# Reshaping a nanobody against a Lactobacillus DUF1659 protein

Our target was a DUF1659 domain-containing protein from Lactobacillus: MAFEKLSQSVQFNYVNEGKYGKNGKTREYKNVKFDAGADQLLTVGGALSNLMGDELGKATLITKHAIKKD

Our starting binder was this nanobody: QVQLVESGGGLVQPGGSLRLSCAASGSDFRNSIMGWYRQAPGKQRELVAHIVGDLMTLYADSVKGRFTISRDNAKNTVYLQMNSLKPEDTAVYYCNEIQLNFGPGSYTGEGAKVSWGQGTQVTVSS

A model of the two together, with the target as the first chain:
């Protein structure tokens, strides 16, 4: 039996309590390549933080798998 | 120096289509975030779409299913295909580029350089 990756996305949560409240603002990128590295993803999240002026709070990788027979 | 030149804007009827282009020069195109933003009269500039190398894409909720961002590495050009246009899509559309700096501390965004195009007007009206 094996897992097969079906899809991957990353969610970046940005912190600015005055602007977004305590829950922040989440931006989700889809079609994330399966071999994406954590360093690559955090670099993107940080670059967006500079553009928007909001601190990157957390990043979450979401991966969907099929469970394959054999 | 990075230069970004937008084209393809214009006047179109509701339900119509436009394709915007953004030609980049002086950029490490494959290692950048390319994006489209828009600003309607009286509104703040908002993100429409990003494409990050060949790694991933993002769309604003208001354009999902109608707009497609793509790139052509041979031409250093990013595209925004806009279908099923609505009057609410009327805005000046700006291309931008964020050069990524991979290395220790990169997640802080330190050293990321941002460039903007001049903008192209899109008007959706009967």
């Amino acid at each position: 039996m094996a897992f097969e990756k079906l899809s991957q996305s990353v969610q970046f949560n940005y912190v600015n309590e005055g602007k977004y409240g305590k829950n922040g603002k989440t931006r989700e990128y889809k079609n994330v390549k399966f071999d994406a590295g954590a360093d690559q993803l955090l670099t993107v999240g940080g670059a967006l933080s500079n553009l928007m002026g909001d601190e990157l709070g957390k990043a979450t990788l979401i991966t969907k798998h099929a469970i394959k027979k054999d | 120096q990075v230069q970004l030149v937008e084209s393809g804007g214009g006047l179109v009827q509701p339900g119509g289509s436009l394709r915007l282009s953004c030609a980049a020069s002086g950029s490490d195109f494959r290692n950048s975030i390319m994006g489209w933003y828009r600003q309607a009269p009286g509104k703040q500039r908002e993100l429409v779409a990003h494409i990050v190398g060949d790694l991933m894409t993002l769309y604003a909720d208001s354009v999902k299913g109608r707009f497609t961002i793509s790139r052509d590495n041979a031409k250093n050009t990013v595209y925004l295909q806009m279908n099923s246009l609505k009057p609410e899509d009327t805005a000046v559309y700006y291309c931008n580029e964020i050069q990524l700096n991979f290395g220790p501390g990169s997640y802080t965004g330190e050293g990321a350089k941002v460039s903007w195009g001049q903008g192209t007007q899109v008007t959706v009206s009967s």

The site had two parts. Along a target strand and loop, R27 to K33, the nanobody's CDR2 paired backbone to backbone. Beside it, CDR3 lay across a target helix, D39 to M52, which CDR1 also reached. Numbering ran sequentially along each chain, without an antibody scheme.

All structures and binding effects came from computation, and none was measured. Each variant was built on and compared with the best design so far, which we'll call the parent sequence.

## 1. L58→F and F102→Y

We began with L58→F and F102→Y, and predicted binding was stronger. In CDR2, F58 kept the leucine's contacts with target R27 and Y29, though not E28. In CDR3, Y102 lay against target Q40 and T43, as phenylalanine had. An aromatic partner may have suited target Y29, but either substitution could have contributed. Both were carried forward.

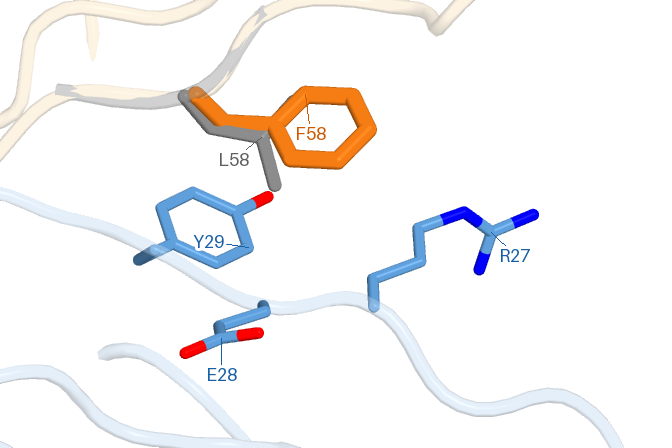
L58→F beside target R27, E28 and Y29, with the old side chain gray, the new one orange and target residues blue. Each close-up shows one of several predicted models, with close polar atoms joined by dashes; only those that persist from model to model count as bonds in the text.

## 2. M56→I and T57→S

With M56→I and T57→S in CDR2, predicted binding was far weaker. M56 had nestled among target V10, F12, Y29, V32, L41 and V44, while the T57 backbone paired with target K30. The variant could not be placed reliably. Perhaps branched isoleucine fitted poorly where flexible methionine had reached, although serine may have shared the blame.

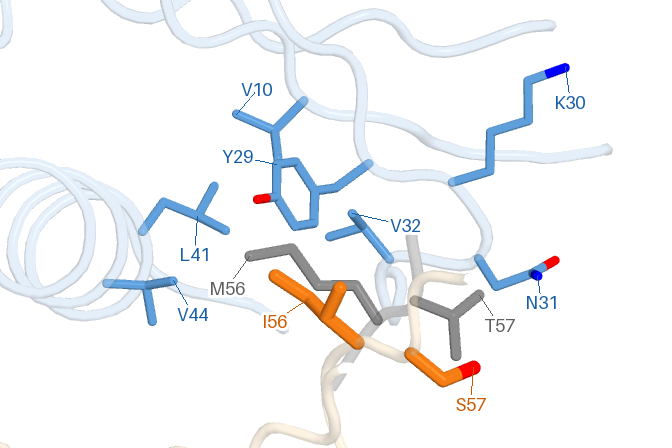
M56→I and T57→S near target V10, Y29, K30, V32, L41 and V44.

## 3. I33→R and D54→R

Two arginines, I33→R and D54→R, left predicted binding much weaker, with no dependable model of the complex. In the parent sequence, CDR1's I33 touched target V44 and L48, and CDR2's D54 formed a salt bridge with target K33. Either charge on a hydrophobic patch or repulsion from the lysine could have explained the loss.

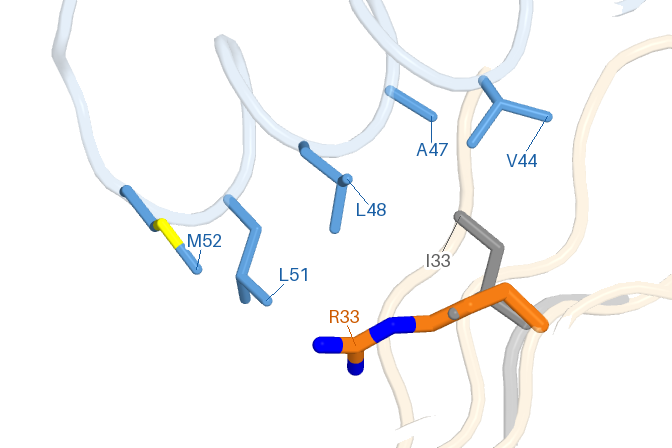
I33→R, laid onto the earlier design's pose, near target V44, L48 and L51.

## 4. H50→I, V52→L and Y102→H

Predicted binding was far weaker after H50→I, V52→L and Y102→H. In CDR2, H50 had hydrogen-bonded to target Y29, and V52 had touched target Y29 and V44. Isoleucine could not supply that bond, leucine added bulk, and histidine offered target Q40 and T43 a smaller ring. With the variant's placement uncertain, these remained possible causes only.

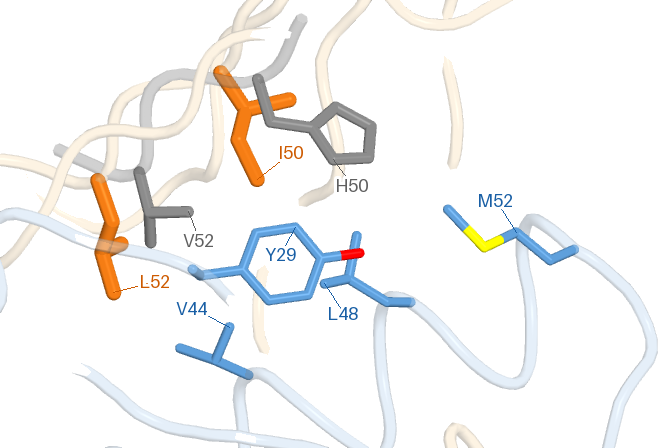
H50→I and V52→L beside target Y29, V44, L48 and M52.

## 5. Y107→R and T108→S

Moving to CDR3, Y107→R and T108→S gave stronger predicted binding. R107 preserved the contact with target L42 and added a salt bridge to target D39. Binder position 108, which had only grazed the helix, now hydrogen-bonded through its backbone to target N50. Either gain could have mattered, and both substitutions entered the parent sequence.

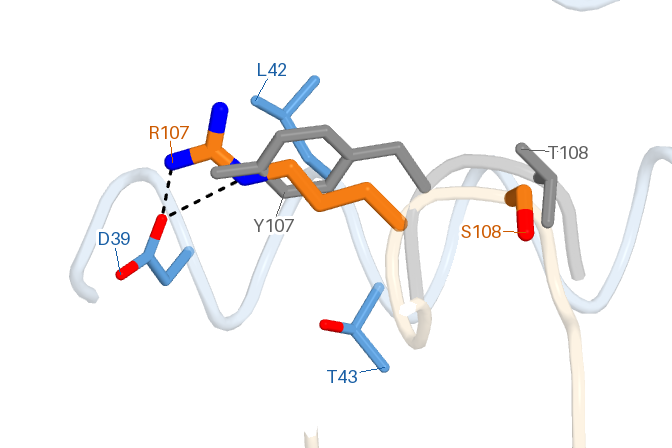
Y107→R and T108→S with target D39, L42 and T43.

## 6. T57→F

On its own, T57→F made predicted binding stronger, and it was kept. This CDR2 residue retained its backbone pairing with target K30 and now also rested against K30 and N31. The ring probably helped by covering more of the strand's edge while leaving the pairing intact.

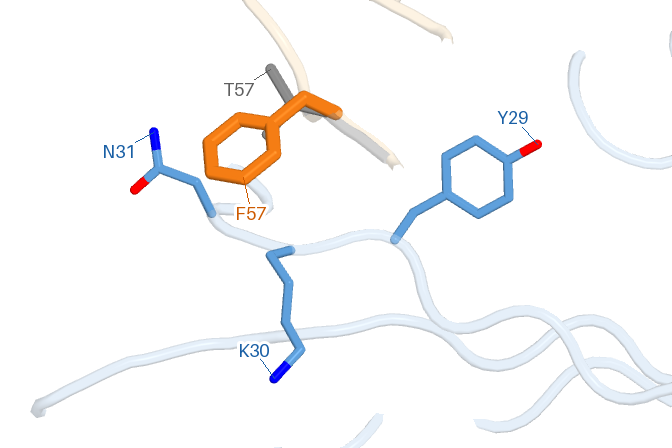
T57→F beside target Y29, K30 and N31.

## 7. S106→Y and R107→Y

For S106→Y with the reversion R107→Y, the prediction was weaker binding. In CDR3, Y106 touched target D39 and T43 but lacked serine's hydrogen bond to T43. Y107 still met target L42, without the salt bridge to D39. That fitted a useful role for the charge pair, though it did not isolate one.

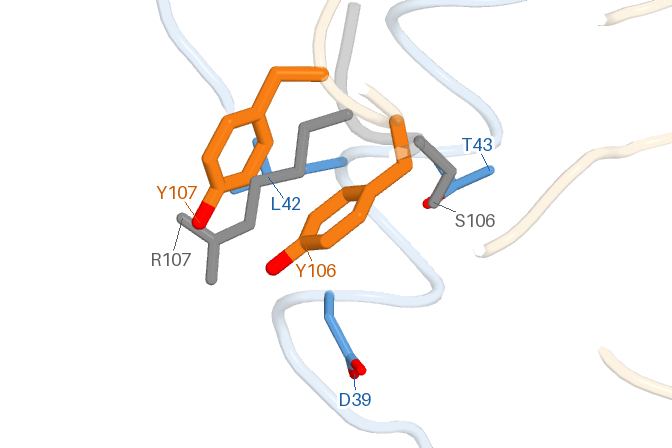
S106→Y and R107→Y near target D39, L42 and T43.

## 8. G109→N

G109→N, also in CDR3, weakened predicted binding. Asparagine kept the backbone hydrogen bond to target N50, added a bond to the target's T43 backbone, and touched A47. Why did that not help? Binder L55 and S106 lost packing against target K33 and T43, respectively, so replacing the small, flexible glycine may have disturbed the wider fit.

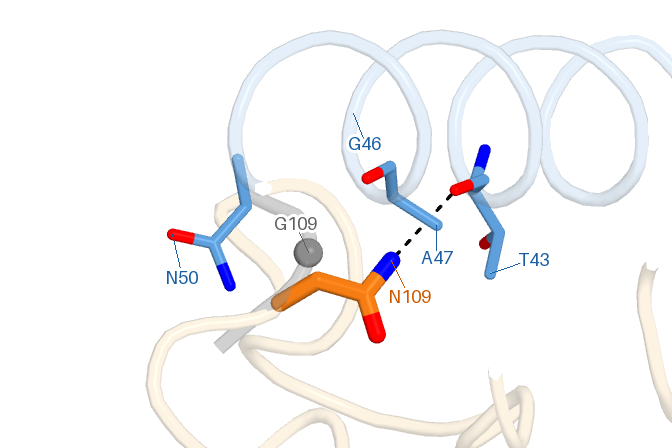
G109→N with target T43, G46, A47 and N50.

## 9. I98→Y

Predicted binding came out weaker with I98→Y. The tyrosine kept this CDR3 position's contacts with target A47 and L51 and hydrogen-bonded to target N50. Elsewhere, binder I33 lost target V44, and binder H50 lost target L48. The larger ring may have nudged the nanobody out of its seat.

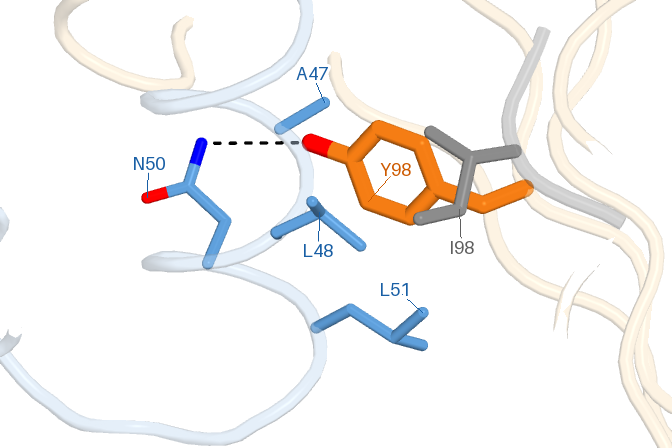
I98→Y beside target A47, L48, N50 and L51.

## 10. I33→L, N101→P and Y102→F

Together, I33→L, N101→P and Y102→F produced weaker predicted binding. Binder L33 held target L48 but no longer V44. In CDR3, P101 pressed on target T43, which asparagine had only brushed, and F102 added target V44 to its contacts. Proline may have constrained the loop, but these mixed changes singled out no cause.

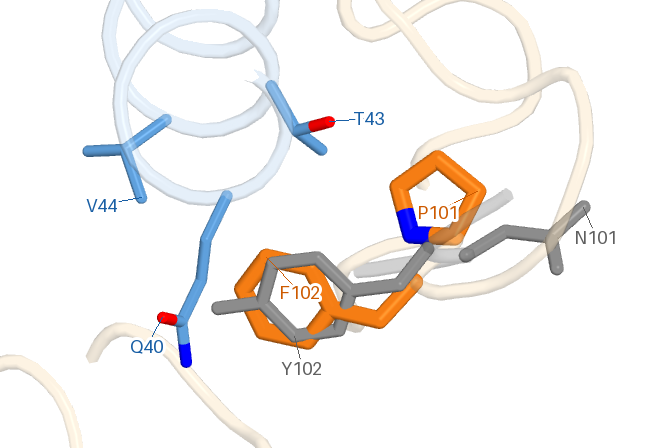
N101→P and Y102→F near target Q40, T43 and V44.

## 11. L55→S, S106→H and V114→N

The combination of L55→S, S106→H and V114→N had stronger predicted binding and became the parent sequence. In CDR2, S55 traded a backbone bond with target K33 for one to target N31, and gave up target A36 and Q40. In CDR3, H106 lost the hydrogen bond to target T43, while N114 stayed against target L51, now joined by binder N96. With so much surrendered, the contacts did not readily explain the gain.

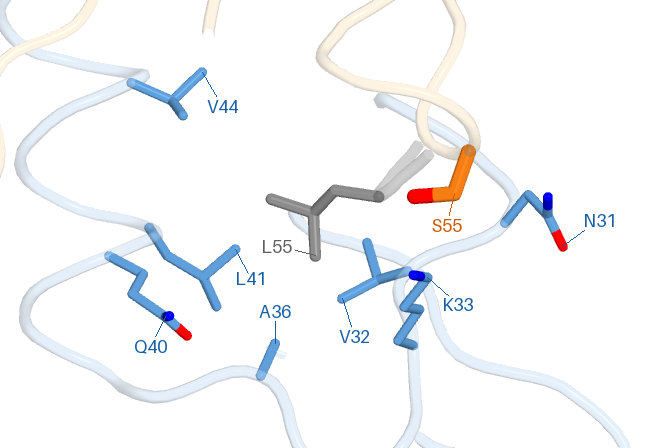
L55→S with target N31, K33, A36 and Q40.

## 12. F58→M

Back in CDR2, F58→M made predicted binding weaker. Methionine touched the same target residues, R27 and Y29. Since this substitution came alone, it suggested that a flat, rigid ring suited the arginine and tyrosine better than a flexible chain did.

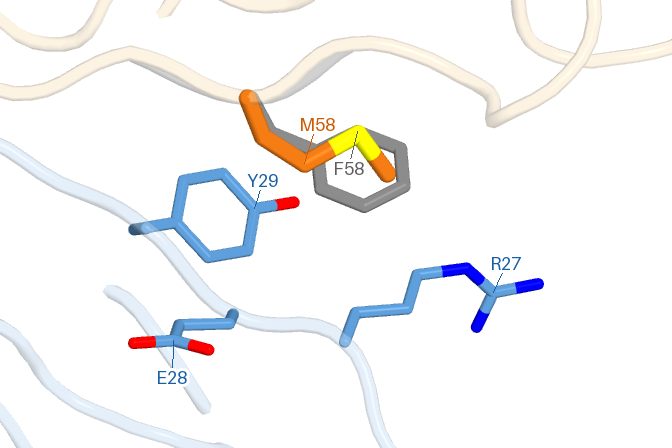
F58→M beside target R27, E28 and Y29.

## 13. R30→S

R30→S left predicted binding essentially unchanged. Neither residue at this CDR1 position made lasting contact with the target, which probably explained the indifference. The parent sequence stayed as it was.

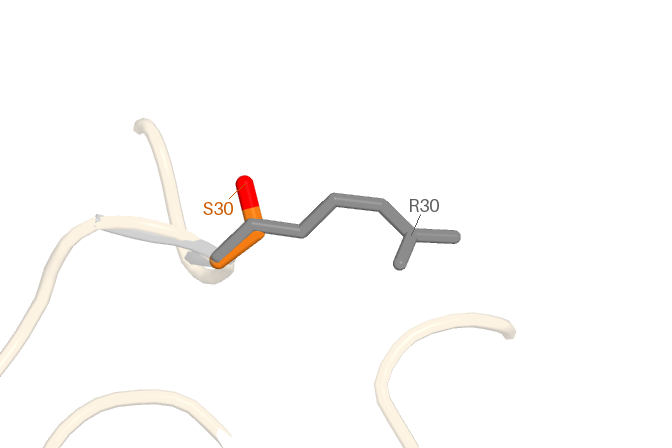
R30→S, with no target residue close enough to be drawn.

## 14. R30→S and E110→S

When R30→S was paired with E110→S, predicted binding was about the same, and neither was kept. Binder position 30 still had no stable partner, and CDR3's position 110 went from none to a glancing touch on target N50. Both seemed peripheral.

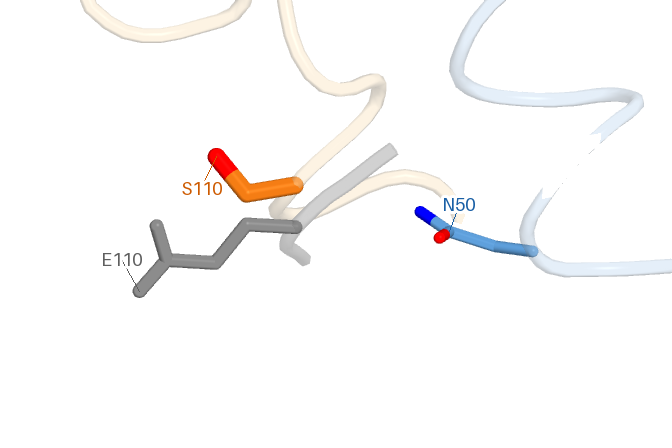
E110→S near target N50.

## 15. A112→S

A112→S made no appreciable difference to predicted binding and was not retained. Alanine in this part of CDR3 had skimmed target A47, whereas serine sat against it and hydrogen-bonded to target N50. The new bond may merely have replaced bonds to water.

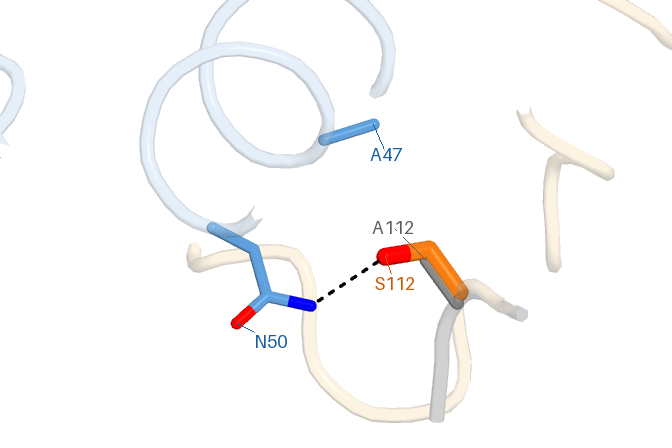
A112→S beside target A47 and N50.

## 16. I33→F and S55→G

Much weaker predicted binding followed I33→F and S55→G. Binder F33 reached target Y29 and V44 as well as L48, while binder H50 lost its contact with L48. G55 kept its backbone bond to target N31 but no longer leaned on target K33. Crowding by the ring and a looser CDR2 were both plausible causes.

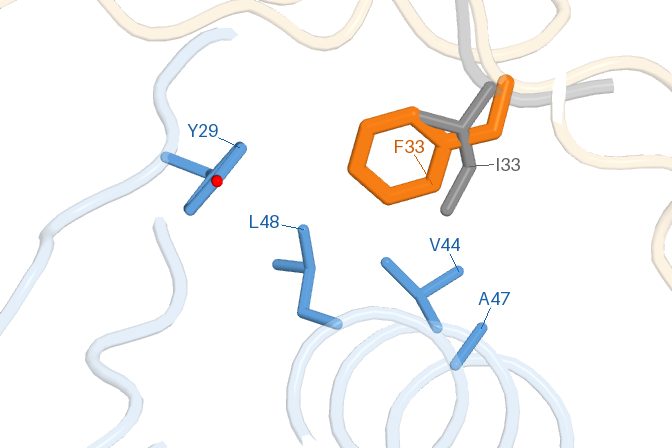
I33→F among target Y29, V44, A47 and L48.

## 17. N96→F

With N96→F, at the base of CDR3, predicted binding was far weaker. Both residues touched target L51, but over in CDR2, F57 lost its backbone pairing and packing with target K30, and S55 lost target K33. Extra bulk at the helix may have levered the binder away from the strand.

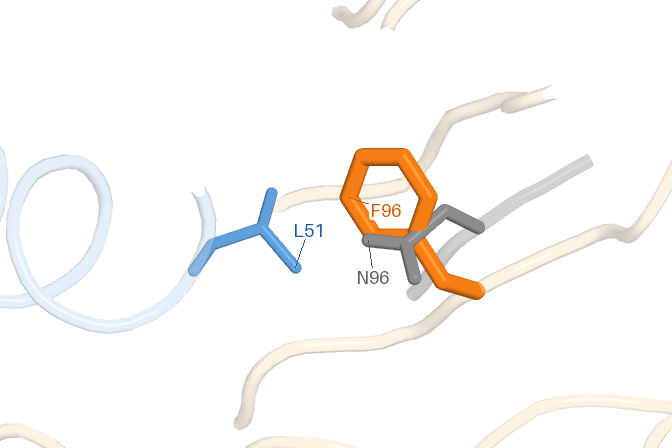
N96→F beside target L51.

## The resulting design

The best design overall was variant 11, with far stronger predicted binding than the start and a confidently modelled interface. It carried L55→S, T57→F, L58→F, F102→Y, S106→H, Y107→R, T108→S and V114→N.

Its sequence was: QVQLVESGGGLVQPGGSLRLSCAASGSDFRNSIMGWYRQAPGKQRELVAHIVGDSMFFYADSVKGRFTISRDNAKNTVYLQMNSLKPEDTAVYYCNEIQLNYGPGHRSGEGAKNSWGQGTQVTVSS

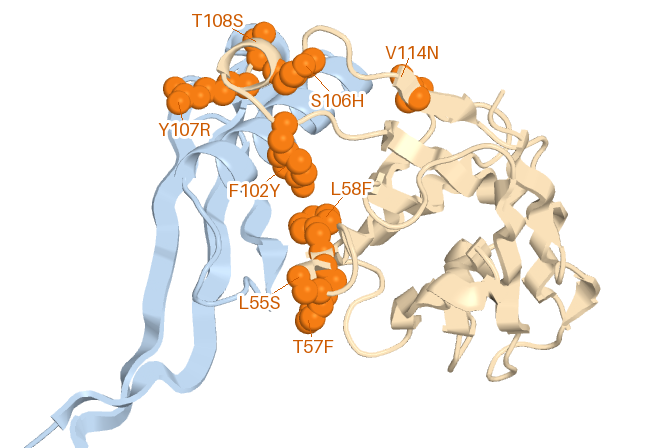
The whole final complex, with the target pale blue, the binder pale orange and side chains that differ from the start as orange spheres.

So what did this target want? Along its strand, the predictions favored backbone pairing with target K30 and aromatic rings at binder positions 57 and 58, each ring supported by a single substitution. Around them, binder H50 and V52 met target Y29, M56 reached into a hydrophobic cluster, and D54 paired with target K33. The case for those four rested on combined substitutions.

Along the helix, the favored design put moderately sized hydrophobic side chains, binder I33, I98 and L100, against target V44, A47, L48 and L51. It also placed Y102 over target Q40 and T43, and a positive charge, R107, opposite target D39, although neither was tested alone.

The predictions argued against aromatic bulk at binder positions 96 and 98 and against replacing G109 with asparagine. Every combination that altered I33 also fared worse. Added contacts and hydrogen bonds were no guarantee of stronger predicted binding: the better choices appeared to be side chains that let the nanobody sit on strand and helix together.